# A nanobody against a MarR-family regulator

The target was a MarR-family DNA-binding transcriptional regulator from Actinomycetes.

Target sequence: MDLATLMFVSYRAMDERVVRVIRDAGYDVTPAQARIAQRIADDGSRLTDLAQSAQVTKQTASLLVAALEREGIVERVPDPEDGRARLIRLTERGRAASVAAMEVVMGVEKEWAEHLGPELTRDLREALVRLREVTDPYA

Starting nanobody, numbered sequentially along the chain: EVKLVESGGGLVQPGGSLRLSCAASGSTFSLLTMGWYRQTPGKQRDLVADIYPNGNTNYGDSVKGRFTISRDNTKNTVYLQMNSLKPEDTAVYYCYGYRLLGIEYWGQGTQVTVSS

Predicted structure:
Amino acid sequence: MDLATLMFVSYRAMDERVVRVIRDAGYDVTPAQARIAQRIADDGSRLTDLAQSAQVTKQTASLLVAALEREGIVERVPDPEDGRARLIRLTERGRAASVAAMEVVMGVEKEWAEHLGPELTRDLREALVRLREVTDPYA
Amino acid sequence: EVKLVESGGGLVQPGGSLRLSCAASGSTFSLLTMGWYRQTPGKQRDLVADIYPNGNTNYGDSVKGRFTISRDNTKNTVYLQMNSLKPEDTAVYYCYGYRLLGIEYWGQGTQVTVSS
């Protein structure tokens, strides 16, 4: 099995666990919605900047943000630097959802570390960190 | 956006202690995993310690039992208490933070020198 498929299967398992637990906690969001929400800047993001950061089209970002707004995860506020523009900002509910998601991820990582053992877990993390040199445009 | 500012570095004798602080700007500190890396010239950055939003901690093998990481979400600050310092702990110490699937933030670094 190729590395691309192996990485996808592992990431999908993590993603599905996070979404399941978050929905059981009352946050009705998709994996794509959760990913774009994590890119929202501390003081808010313009939609175009958010789309660029999340590597999606502006149209896709608009649909994802609208869904997050309906769930009370984000809000739109006036940009203090330009009153004609809007910033997208996490709500307190959105912040709580983000903390809950992180806790799930840490739990899954602990389970995987127990399965792999400490040496293989360390090597996997190091390999992925080094791959960022060629895969992460923000590295 | 989040800015990280370290303080508390300096010169200390072997066996001594230092406490590093990292103050973060912004309203999302409570969402961040916060931590410390260190780097000696010509080497890669090594994880020293990190602390998750829920308070769980992780330590590099060479510092476990000697260093303690903590956070104060009311002050947007993370701390590294460094005890029983050794010459091998001499490095530039960088504060860092990240959100799940988000951007990493790095401080400017603070020098720690352990020598007699």
């Amino acid at each position: 099995m190729d590395l691309a498929t192996l990485m996808f299967v592992s990431y999908r398992a993590m993603d599905e666990r996070v979404v399941r637990v978050i929905r059981d906690a009352g946050y009705d969001v998709t994996p794509a919605q959760a990913r774009i929400a994590q890119r929202i800047a501390d003081d808010g993001s313009r939609l175009t900047d958010l789309a660029q950061s999340a590597q999606v089209t502006k149209q896709t970002a608009s649909l994802l943000v609208a869904a997050l707004e309906r769930e009370g995860i984000v809000e739109r506020v006036p940009d203090p630097e330009d009153g004609r523009a809007r910033l997208i900002r996490l709500t307190e509910r959105g912040r709580a959802a983000s903390v809950a998601a992180m806790e799930v991820v840490m739990g899954v990582e602990k389970e995987w570390a127990e399965h792999l053992g400490p040496e293989l877990t360390r090597d996997l993390r190091e390999a992925l960190v080094r791959l960022r040199e060629v895969t992460d445009p923000y590295a | 956006e989040v800015k990280l500012v370290e303080s508390g570095g300096g010169l200390v004798q072997p066996g001594g202690s230092l406490r590093l602080s990292c103050a973060a700007s912004g309203s999302t500190f409570s969402l961040l995993t916060m931590g410390w890396y260190r780097q000696t010239p010509g080497k890669q950055r090594d994880l020293v310690a990190d602390i998750y939003p829920n308070g769980n901690t992780n330590y590099g093998d060479s510092v476990k039992g000697r260093f303690t990481i903590s956070r104060d979400n009311t002050k947007n600050t993370v701390y590294l208490q460094m005890n029983s310092l050794k010459p091998e702990d001499t490095a530039v110490y960088y504060c860092y933070g990240y959100r799940l699937l988000g951007i990493e933030y790095w401080g400017q670094g603070t020098q720690v020198t352990v020598s007699s």

All structures and binding outcomes described here were computed, and none was measured.

## The CDR loops

The first variant carried R99K in the binder's CDR3. Arg99 had no assignable contacts, because the starting design could not be placed reliably on the target. The variant was a poorer predicted binder, and its placement stayed uncertain. The starting design remained the incumbent, the best design so far.

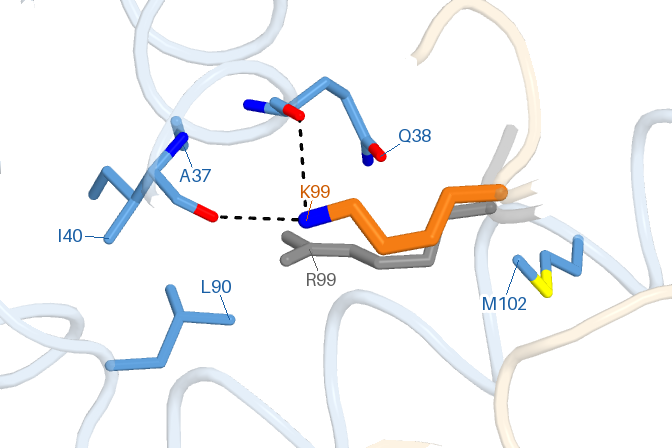
R99K near target Ala37, Gln38, Ile40, Leu90 and Met102, with the old side chain gray, the new one orange and target residues blue. Only one of the repeated predictions is pictured each time, with dashes for its possible hydrogen bonds; the text counts only contacts that most of the models share.

T28D put a negative charge in CDR1, where Thr28 had no established partner. This too was a poorer predicted binder, with no dependable model of the complex to explain why.

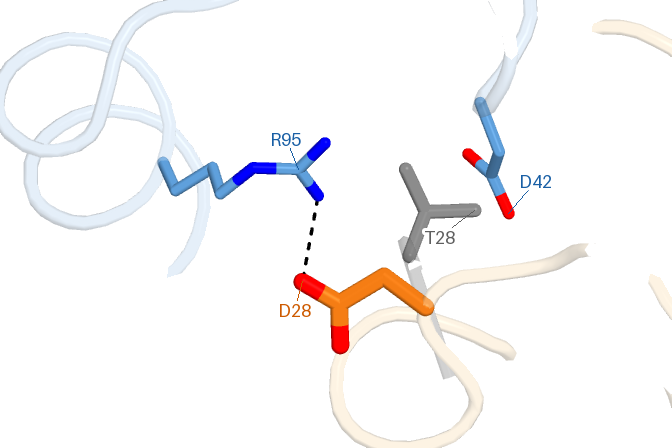
T28D beside target Asp42 and Arg95.

Y52N+R99Y removed an aromatic ring from CDR2 and added one to CDR3, at positions with unknown contacts. The pair made a poorer predicted binder. Its placement was unresolved, and neither mutation could be blamed individually.

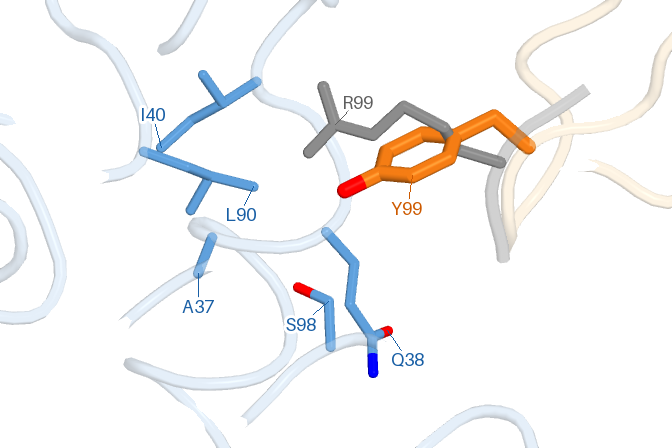
R99Y near target Ala37, Gln38, Ile40, Leu90 and Ser98.

In T28R+Y52F, CDR1 gained a positive charge and CDR2 lost a hydroxyl, again with no known contacts at stake. A poorer predicted binder resulted, still without a trustworthy orientation.

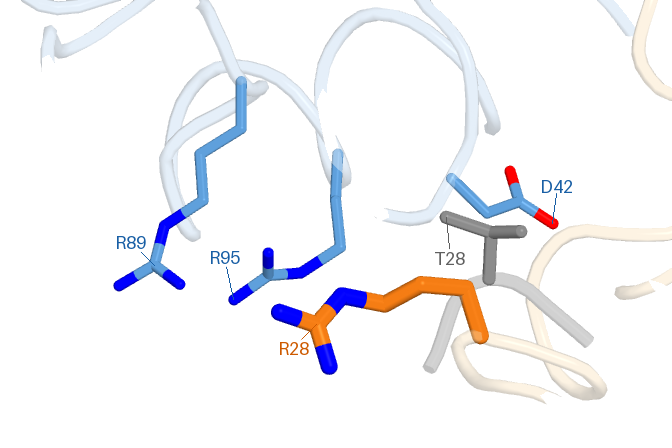
T28R near target Asp42, Arg89 and Arg95.

R99L exchanged the unplaced arginine for a hydrophobic side chain. The variant was a poorer predicted binder and did not dock convincingly. No replacement for Arg99 had helped, though the models could not show why.

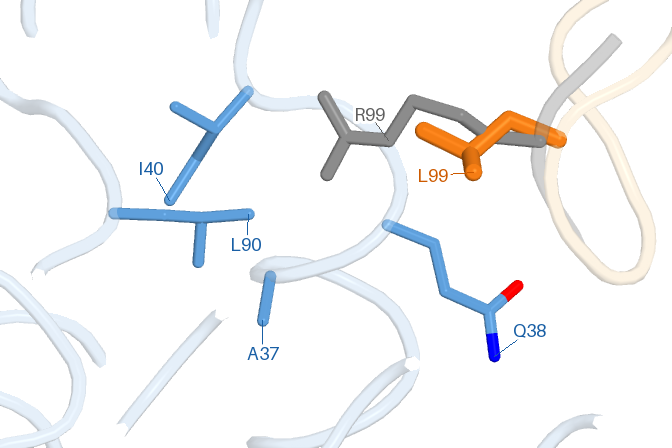
R99L near target Ala37, Gln38, Ile40 and Leu90.

G102D added an acidic side chain to CDR3 at Gly102, whose surroundings were undefined. It gave a poorer predicted binder, with no reliable contacts to interpret.

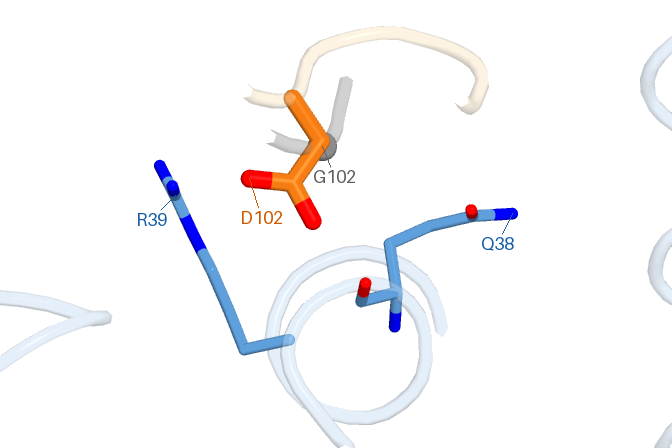
G102D beside target Gln38 and Arg39.

P53S+G102P took a proline out of CDR2 and put one into CDR3; neither original residue had a known partner. Again the incumbent gave rise to a poorer predicted binder. Both mutations would alter backbone flexibility, but uncertain docking left the cause open.

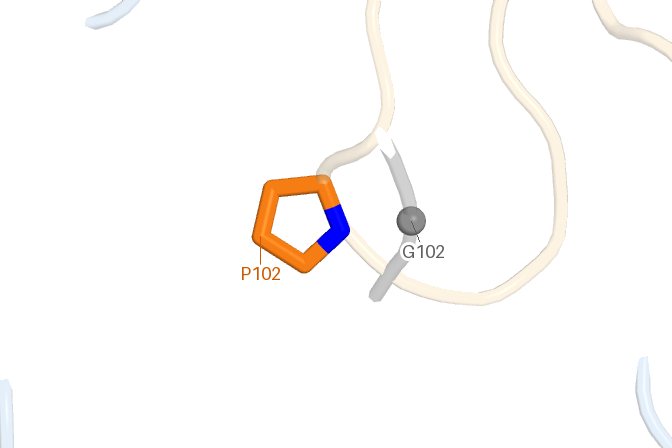
G102P, with the old binder laid onto the new pose and no target residue close enough to draw.

## Side-chain shape in CDR1 and CDR3

L31I moved a branch point closer to the CDR1 backbone, at a leucine with no defined contacts. This variant was a better predicted binder and became the incumbent. The nanobody now took up a credible position, with Ile31 resting against Arg95 and Val99 on a target helix. Isoleucine's shape probably suited the nonpolar surface formed by the valine and the arginine's hydrocarbon stem.

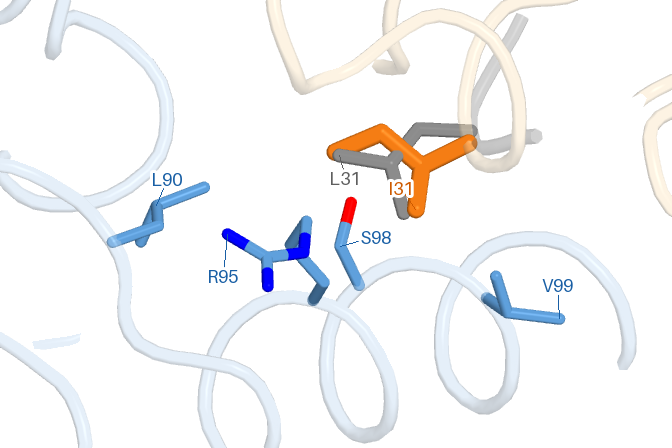
L31I among target Leu90, Arg95, Ser98 and Val99.

G102S came next, at a glycine that now grazed target Gln38 and Arg39. It produced a poorer predicted binder and was dropped. The complex became uncertain again. Together with the aspartate and proline variants, this suggested that the loop needed glycine's small size or backbone freedom.

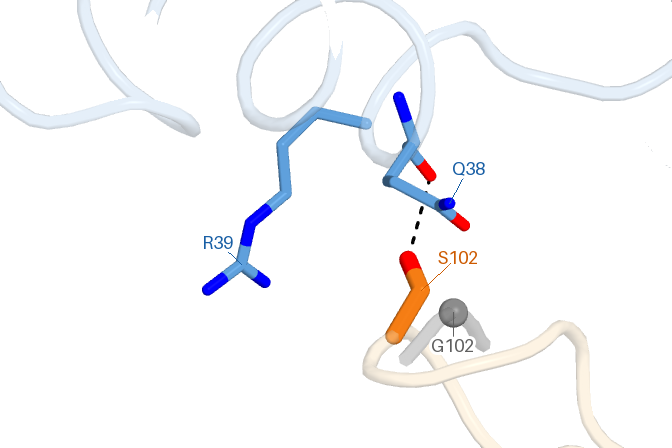
G102S beside target Gln38 and Arg39.

## Polar and nonpolar contacts across the loops

N56D+L101N changed CDR2 Asn56, which lay against target Met106, and CDR3 Leu101, which only brushed target Tyr11, Gln38 and Arg39. The result was a better predicted binder, and both mutations were carried forward. Asp56 kept the Met106 contact. Asn101 packed against Gln38 and hydrogen-bonded to it, while its backbone bonded to Arg39. An amide plausibly suited this polar patch better than leucine, although neither mutation was tested alone.

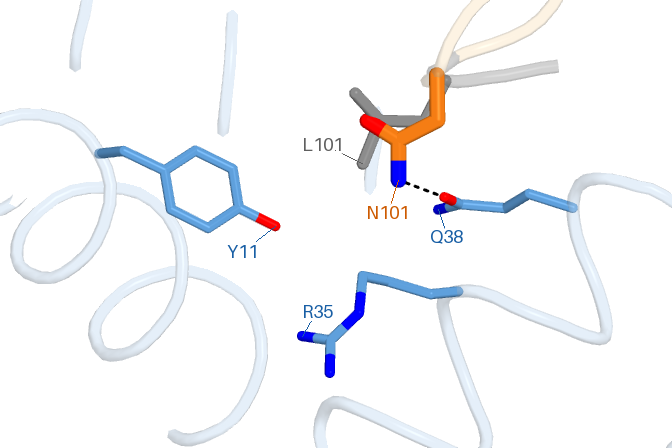
L101N near target Tyr11, Arg35 and Gln38.

T28K+L100M altered CDR1 and CDR3 together. Thr28 had packed against target Asp42, hydrogen-bonding through both side chain and backbone, while Leu100 had nestled among target Gln38, Ala101, Met102 and Val105. The variant was a far poorer predicted binder and was discarded. It no longer had a reliable placement. Lysine may have disturbed the fit at Asp42 despite its complementary charge, or flexible methionine may have filled leucine's site less well; the effects could not be separated.

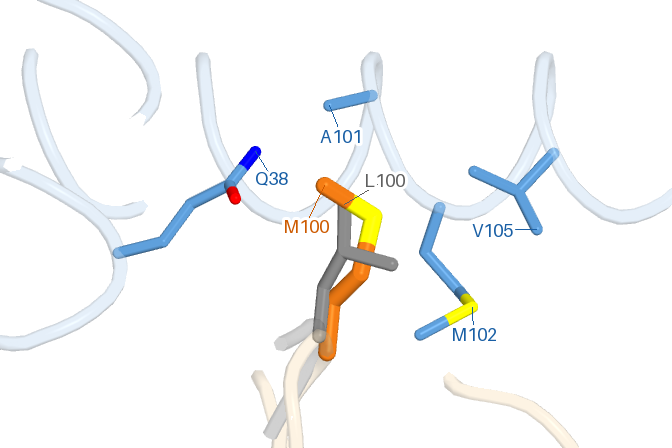
L100M among target Gln38, Ala101, Met102 and Val105.

## The methionine patch

T33A shortened a CDR1 residue that made only glancing contact with target Met102. A better predicted binder emerged and took over as the incumbent. Ala33 touched Met102 just as lightly, so the contacts did not explain the gain.

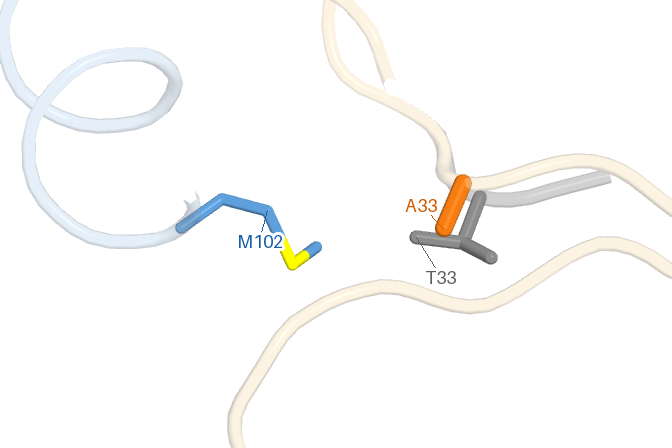
T33A beside target Met102.

Y52M+Y98W replaced CDR2 Tyr52, which leaned on target Met106, and CDR3 Tyr98, which leaned on target Met102. This was a better predicted binder, and both mutations were retained. Met52 kept the Met106 contact, while Trp98 spanned both target methionines. Nearby, binder Asn101 gained a hydrogen bond to the backbone of target Arg35. The broader indole ring may have covered the hydrophobic patch more fully, but the credit belonged to the pair.

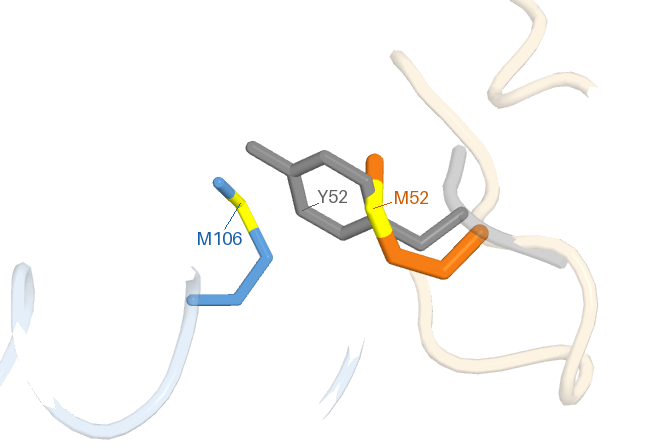
Y52M beside target Met106.

## Around Asp42 and Val105

T28I removed the hydroxyl that binder Thr28 used to hydrogen-bond with target Asp42. The variant was neither a better nor a poorer predicted binder to any clear degree, and the incumbent stayed. Ile28 kept the packing and the backbone bond. Binder Ser27 gained a hydrogen bond to Asp42, and binder Ile31 reached target Ser98, perhaps offsetting the lost side-chain bond.

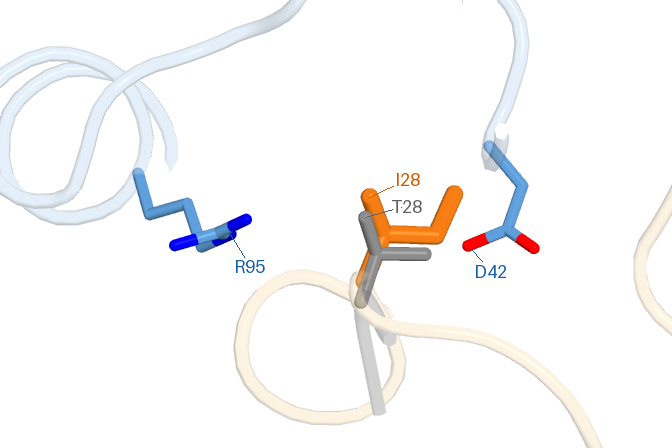
T28I beside target Asp42 and Arg95.

L100N put an amide in place of the leucine lodged among target Gln38, Ala101, Met102 and Val105. It yielded a far poorer predicted binder and was not kept. Asn100 touched only Gln38. Binder Trp98 lost its contacts with both methionines, and Asn101 lost its bond to the Arg35 backbone. Leucine's fit in this largely nonpolar site probably held the neighboring CDR3 residues in place.

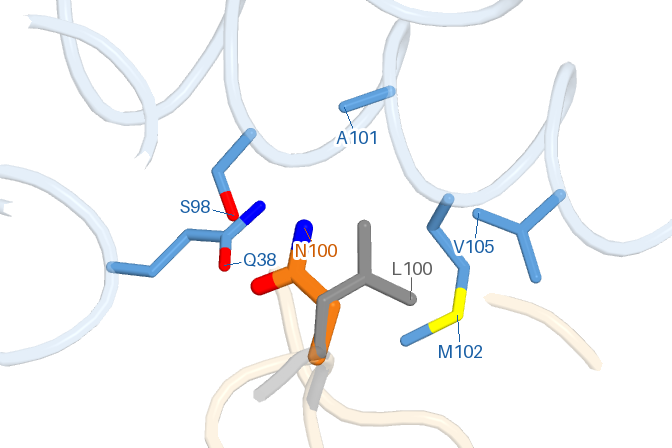
L100N near target Gln38, Ser98, Ala101, Met102 and Val105.

## The interface as a whole

The best design carried L31I+T33A+Y52M+N56D+Y98W+L101N. It was a far better predicted binder than the start, with moderate confidence in its modelled interface.

Final nanobody: EVKLVESGGGLVQPGGSLRLSCAASGSTFSILAMGWYRQTPGKQRDLVADIMPNGDTNYGDSVKGRFTISRDNTKNTVYLQMNSLKPEDTAVYYCYGWRLNGIEYWGQGTQVTVSS

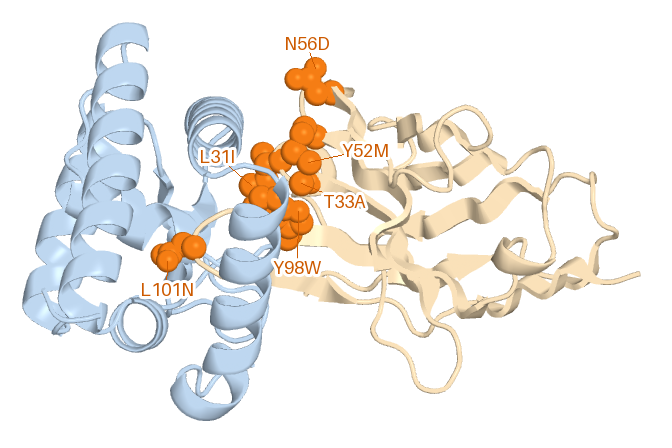
The final complex, with the target pale blue, the binder pale orange and side chains differing from the start as orange spheres.

The predictions favored nonpolar side chains along the target helix from Arg95 to Met106. Binder Ile31 met Arg95 and Val99, Pro53 met Val99 and Met102, Met52 and Trp98 covered the methionine patch, and Leu100 reached Ala101, Met102 and Val105. Small alanine was preferred to threonine at binder position 33.

Polar partners were favored around that core. Binder Asn101 hydrogen-bonded to the Arg35 backbone and to Arg39, Arg99 to the Ile40 backbone, Ser27 and Thr28 to Asp42, and Asn54 to Glu103. Binder Glu104 formed a salt bridge with Arg132, though positions 27, 54 and 104 were never varied.

The predictions argued most directly against a polar replacement for Leu100 and against replacing Gly102. Position 28 tolerated threonine or isoleucine, whereas every variant with a charge there fared worse, as did every variant lacking Arg99. Those last two warnings were less secure, since they rested on uncertain models and partly on paired mutations.